User: What surface does this minibinder cover on leucine-rich repeat-containing protein 20 from Neoptera?

The target, possibly a single domain, is: MQVPDAVYHLMRNTELKTCDLSCNVIKKIPPKLAVKFSLITDLNLSHNQMSKLPDELADLALERLDISHNSFTTLPQVVFKMPKLRQLYANNNSIIEVESDEKSIKSESLELVDLRNNPLTPQCYDRLRAAKLHFHIDLSERVQEDWEDLTI

The 70-residue starting binder is: EDYEKVIKKLEKYLDGEIKKTLLKDIKEFIEKHKGEKDLEIEVEKDEDGSPVVKFHFFGKNPVNITITLN

Co-folded model of the target and the binder:
Amino acid sequence: MQVPDAVYHLMRNTELKTCDLSCNVIKKIPPKLAVKFSLITDLNLSHNQMSKLPDELADLALERLDISHNSFTTLPQVVFKMPKLRQLYANNNSIIEVESDEKSIKSESLELVDLRNNPLTPQCYDRLRAAKLHFHIDLSERVQEDWEDLTI
Amino acid sequence: EDYEKVIKKLEKYLDGEIKKTLLKDIKEFIEKHKGEKDLEIEVEKDEDGSPVVKFHFFGKNPVNITITLN
């Protein structure tokens, strides 16, 4: 499943501002999207069947990316390479791990990352909560409240 | 094939140079793909008055795409 070539031919790059591909059955985004739609600032990929993103998305100047309600099992590393990304919505996926290397999750532009409703491992959850990041991460509440775990 | 309805909607919702350019491109696409009847195009305006184009592709690989223009 991919975006038909006709869309790229019908729309001039300078005309595009946002692209909403939500609520489809898309499994892959072709690298040519980054070339053809290089000026978009908002890309909505929510409610699809995606599990990975092409590395070429780092060439975009997206400010907002929505990959929520997909089939990602890890947070795609390309999102940390996008130079202007401010808001990332990755809620309601199957993400169990986020990159453990703090240098890899470092981003100068990010302001918000939504990771709610993902089956993060306890180790990943604790690491993200303890991380000293300059952006906000939304996590599901009280998945683990075990301060009373084995208090003897 | 009801591409005449699409053109009338484009003429209704678009104006100026954007209308002329987009209409030309869509007419060229229709000519190029006459044997493929798996595309519907809708044009509307969003709350801010920006033109919004919706593509509905049917067939083996159905997909819906919404693009906002400047």

Model: It covers the target's N-terminal region, including a hydrophobic helix bearing V7, L10 and M11 and a strand running from K17 to D20. The binder's third strand pairs with that strand, while its second strand and second helix rest against the target helix. All structures and binding outcomes here are computer predictions, not measurements. Each candidate is compared with the baseline, the best design so far.

User: Binder F55 touches target L10 and M11, and binder L69 touches target E15 and L16. Does F55M with L69F leave binding unchanged?

Model: Yes, predicted binding is about the same, so the baseline stays. M55 keeps only target L10, while F69 keeps the leucine's partners. Both remain hydrophobic, which may explain the tolerance.

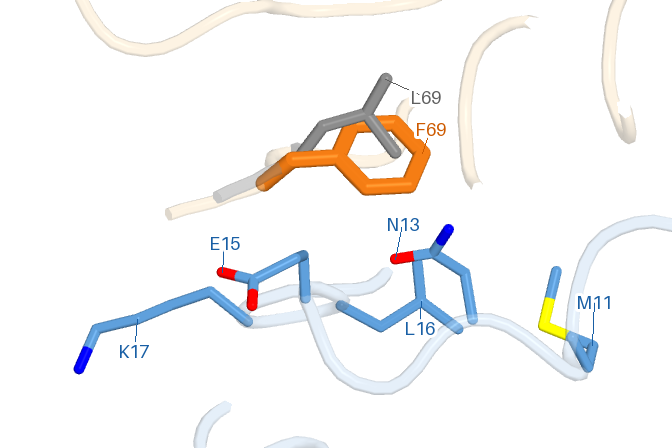
L69F is shown near target E15 and L16, with the old side chain gray, the new one orange and target residues blue. Each close-up shows one of several predicted models, with close polar atoms joined by dashes; a bond that most other predictions lack is treated as absent in the text.

User: Binder loop residue P62 grazes target M1. Does P62Y with L69Q bind more tightly than the baseline?

Model: No, predicted binding is weaker, with no reliable pose. Polar glutamine may suit target L16 poorly, but either substitution could be responsible.

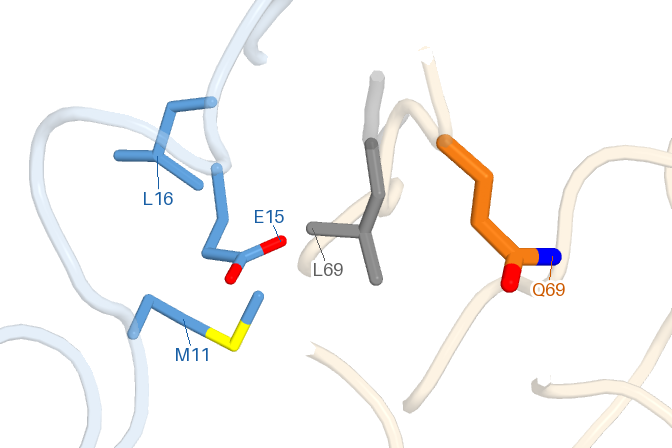
L69Q is overlaid on the earlier pose beside target M11, E15 and L16.

User: Binder F57 rests on target P4 and V7, and binder N70 shares a backbone hydrogen bond with target E15. Is F57L with N70D worse at binding?

Model: Yes, it is predicted to be worse, and its placement is uncertain. Lost aromatic surface or added negative charge near target E15 might contribute.

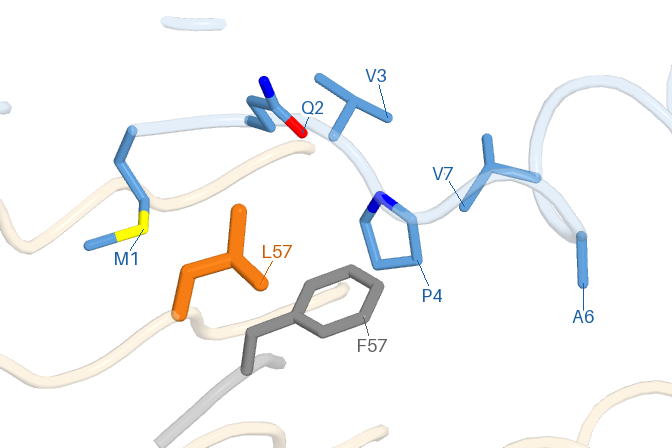
F57L appears with target P4 and V7.

User: Suppose P62S and L69Y are introduced, near target M1 and L16 respectively. What happens to binding?

Model: It is expected to weaken. Without a dependable pose, a looser loop and a bulkier strand residue both remain possible causes.

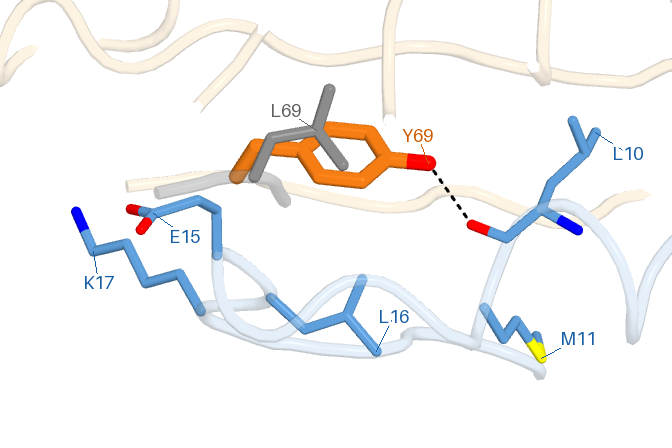
L69Y appears with target M11, E15 and L16.

User: Binder T68 pairs with the backbone of target K17 and T18, and also touches and hydrogen-bonds to T18. Does T68D improve complementarity?

Model: No, modelled binding worsens, and the geometry is unresolved. Aspartate favors strands less than threonine does, which could undermine the pairing.

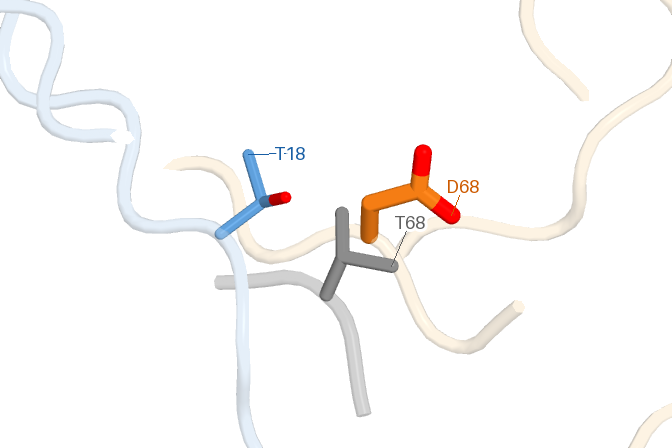
T68D is shown beside target T18.

User: Binder I65, on the third strand, lies against target V7 and L21. Does I65R make the binder less effective?

Model: Yes, less effective in the prediction. No clear pose emerges, but a long, charged side chain probably suits this hydrophobic patch badly.

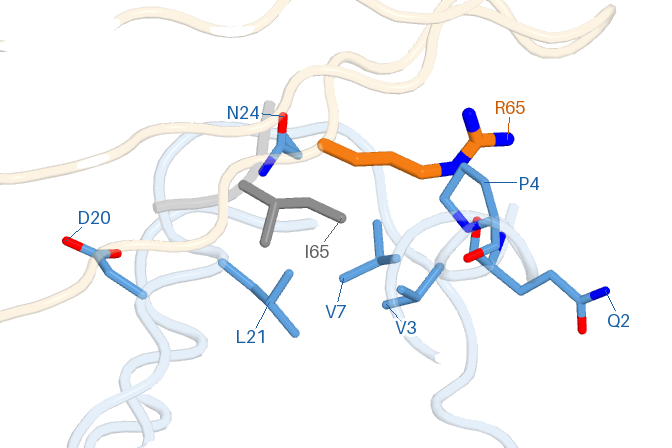
I65R is overlaid on the earlier pose near target V7 and L21.

User: Back at the threonine facing target T18, does T68N leave binding unchanged?

Model: No, predicted binding goes down, with no trustworthy pose. Since neutral asparagine also loses, threonine's branched shape may matter beyond any effect of charge.

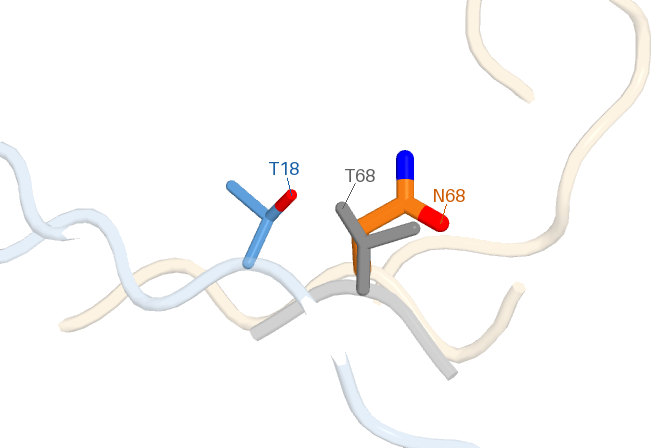
T68N is shown beside target T18.

User: Binder V63, also on the third strand, touches target P4 and N24. Does the V63L candidate bind more tightly?

Model: Yes, it is predicted to bind far more tightly and becomes the baseline. L63 meets target V3, L21, N24 and I26. Leucine's extra length plausibly reaches hydrophobic surface that valine leaves uncovered.

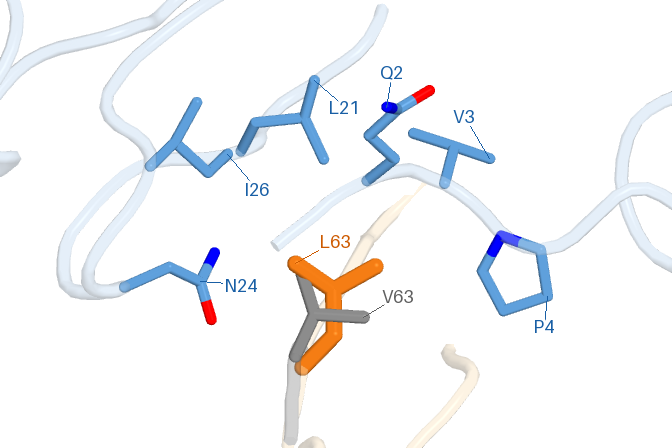
V63L appears among target V3, L21, N24 and I26.

User: Binder L22, on the second helix, contacts target M11 and T14. Is L22F worse than the baseline?

Model: Yes, computed binding is worse. F22 trades target M11 for L10, and the binder's third strand loses packing against target T18 and C19. The ring may shift how the binder sits.

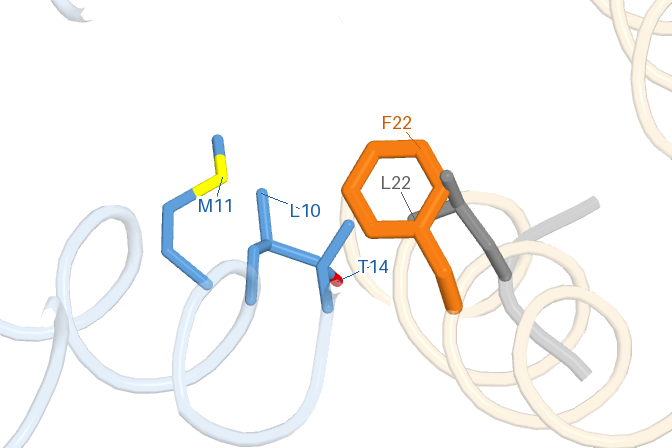
L22F appears with target L10, M11 and T14.

User: Binder F55, on the second strand, now covers target V7, L10 and M11. What happens with F55V?

Model: Binding is expected to weaken greatly. The pose is uncertain, but valine is probably too short to span that helical face.

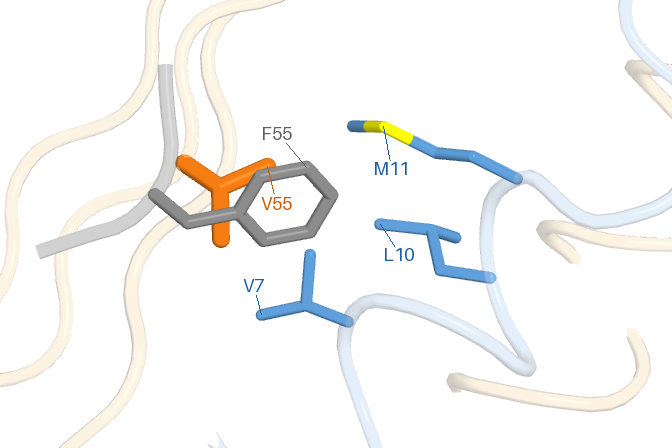
F55V appears with target V7, L10 and M11.

User: Does L22H, replacing the leucine against target M11 and T14, improve complementarity?

Model: No, predicted binding worsens. H22 keeps target T14 and hydrogen-bonds to the E15 backbone, but loses M11. The polar bond apparently fails to repay the lost hydrophobic packing.

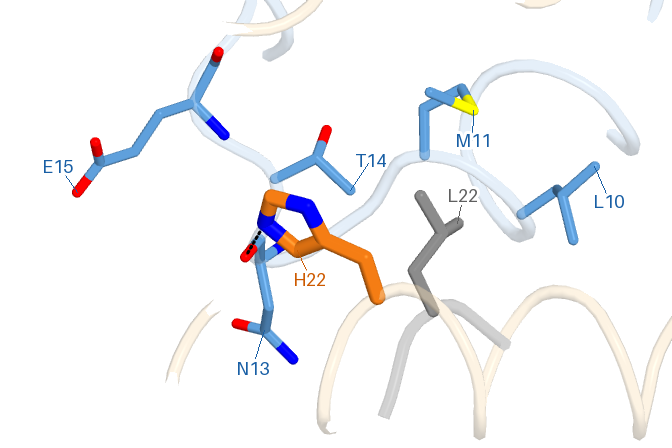
L22H appears with target M11, T14 and E15.

User: Binder P62 now rests on target M1, and binder N70 touches target K17 while pairing with E15. Does P62L with N70D make binding less effective?

Model: Yes, far less effective by prediction, with no settled pose. Losing proline's rigidity or placing an acid near target E15 could each hurt.

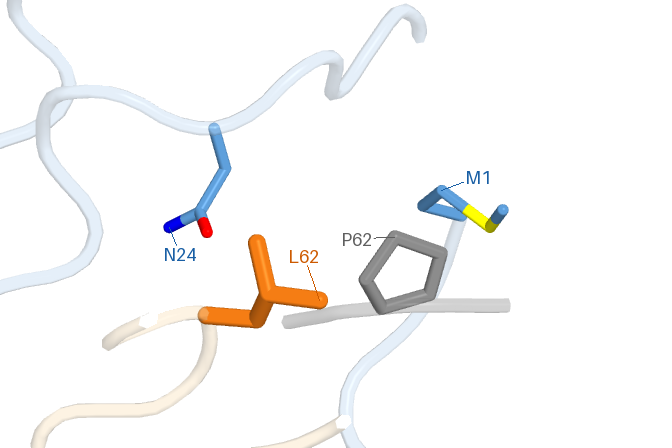
P62L is overlaid on the earlier pose near target M1 and N24.

User: Binder I67, in the paired strand, contacts target M11 and L16. Does I67L leave binding unchanged?

Model: No, predicted binding goes up, making this the baseline. L67 keeps both partners and adds target C19 and F37, while binder S50 gains a hydrogen bond to target K17. Branching farther from the backbone seems to fit this hydrophobic site better.

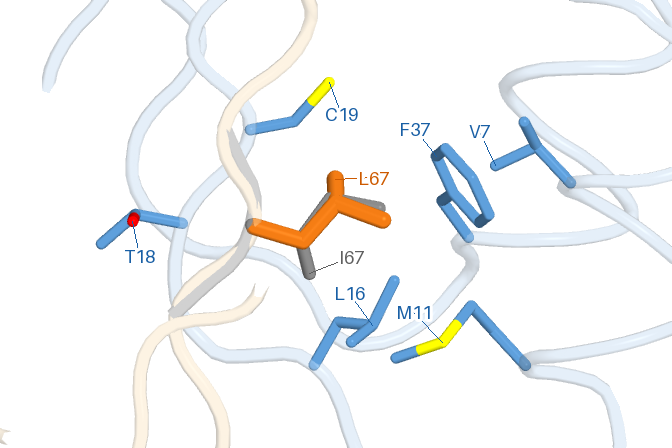
I67L appears among target M11, L16, C19 and F37.

User: Binder loop residue K60 only brushes target M1. Does K60F bind more tightly?

Model: No, modelled binding is essentially unchanged, so K60 stays. F60 finds no lasting target contact, suggesting a peripheral position.

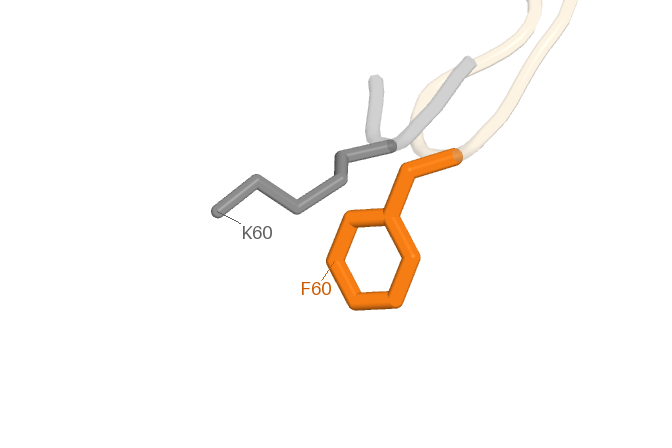
K60F is shown with no target residue close enough to draw.

User: Binder F55 covers the target helix, and binder L63 reaches target V3, L21, N24 and I26. Is F55Y with L63V worse?

Model: Yes, predicted binding is worse. Y55 touches only target L10, and V63 only target P4. Undoing the favorable leucine probably contributes, leaving tyrosine's own effect unclear.

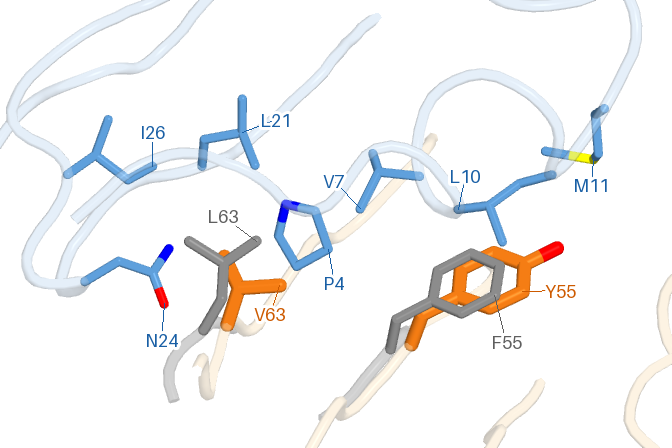
L63V and F55Y appear with target P4, L10, L21 and I26.

User: Binder L67 reaches target M11, L16, C19 and F37, and binder L69 now meets target M11, T14 and L16. What happens with L67I plus L69P?

Model: Binding is expected to fall sharply. I67 loses target C19 and F37, P69 makes only glancing contact, and binder D25 loses its salt bridge to target R12. Proline may distort the strand, compounding the reversion.

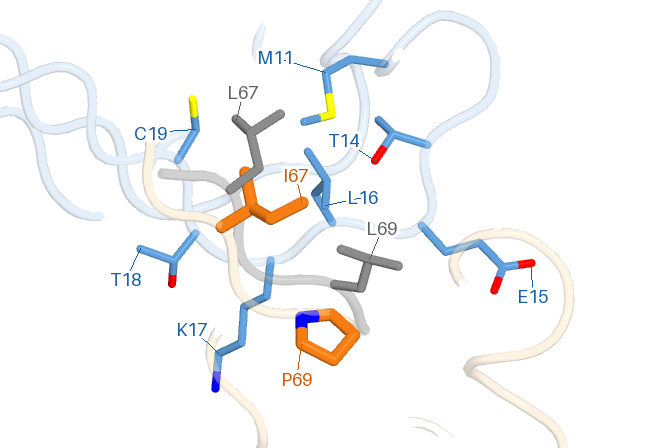
L67I and L69P appear with target M11, L16 and C19.

User: Binder L22 touches target M11 and T14, and binder S50, on the second strand, hydrogen-bonds to target K17. Does L22F with S50N improve complementarity?

Model: Yes, predicted binding improves, and both enter the baseline. F22 covers target L10, M11 and T14. N50 scarcely meets target K17, which forms a salt bridge with binder D48, while binder T21 and D25 gain contacts with target N13. Since L22F alone loses on an earlier baseline, its value may depend on N50, L67 or both. Neither new substitution can take sole credit.

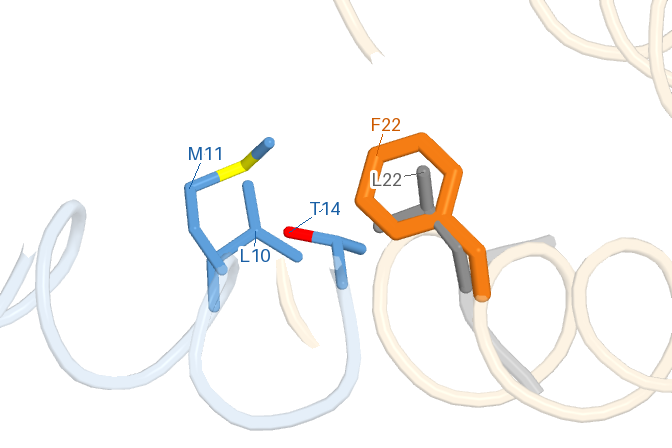
L22F is shown against target L10, M11 and T14.

User: Does F22M, replacing that ring against target L10, M11 and T14, make the binder less effective?

Model: Yes, it is predicted to be less effective. M22 loses target L10, and the new contacts with target N13 and the K17 salt bridge disappear. The rigid ring may support an arrangement that flexible methionine cannot.

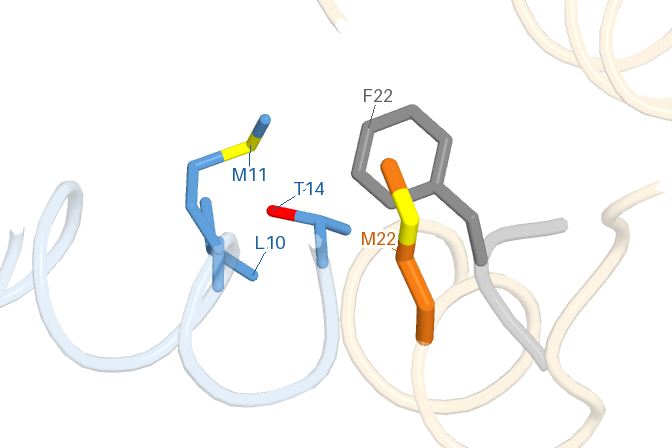
F22M appears with target L10, M11 and T14.

User: Which design is best overall?

Model: The candidate carrying L22F, S50N, V63L and I67L has a confidently modelled interface and far better predicted binding than the start.

Its sequence is: EDYEKVIKKLEKYLDGEIKKTFLKDIKEFIEKHKGEKDLEIEVEKDEDGNPVVKFHFFGKNPLNITLTLN

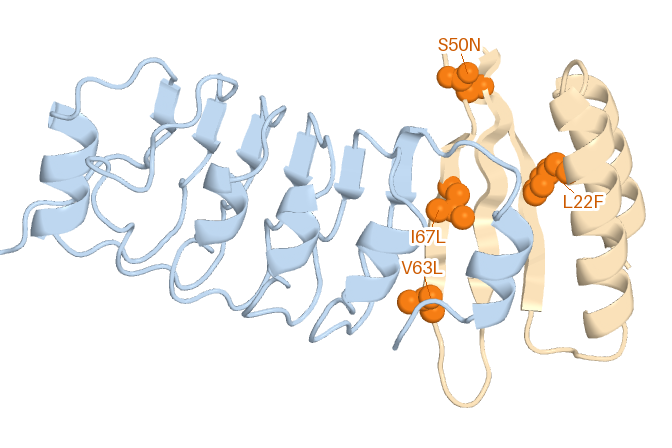
The final complex shows the target in pale blue, the binder in pale orange and the side chains that differ from the start as orange spheres.

User: What does this target want from a binder?

Model: The predictions favor a paired strand with well-fitted hydrophobic side chains. On the binder, that means leucine at 63 toward target L21 and I26, leucine at 67 toward target C19 and F37, isoleucine at 65, threonine at 68 and leucine at 69. Against the target helix, they favor keeping large hydrophobic residues at binder 55 and 57, with phenylalanine at 22 when N50 and L67 accompany it. Binder D25 and D48 supply acidic partners for target R12 and K17.

They disfavor valine at binder 55, arginine at 65, aspartate or asparagine at 68, and histidine or methionine at 22. Replacing P62, introducing F57L or N70D, or putting glutamine, tyrosine or proline at 69 also looks unfavorable, though that evidence comes only from paired substitutions.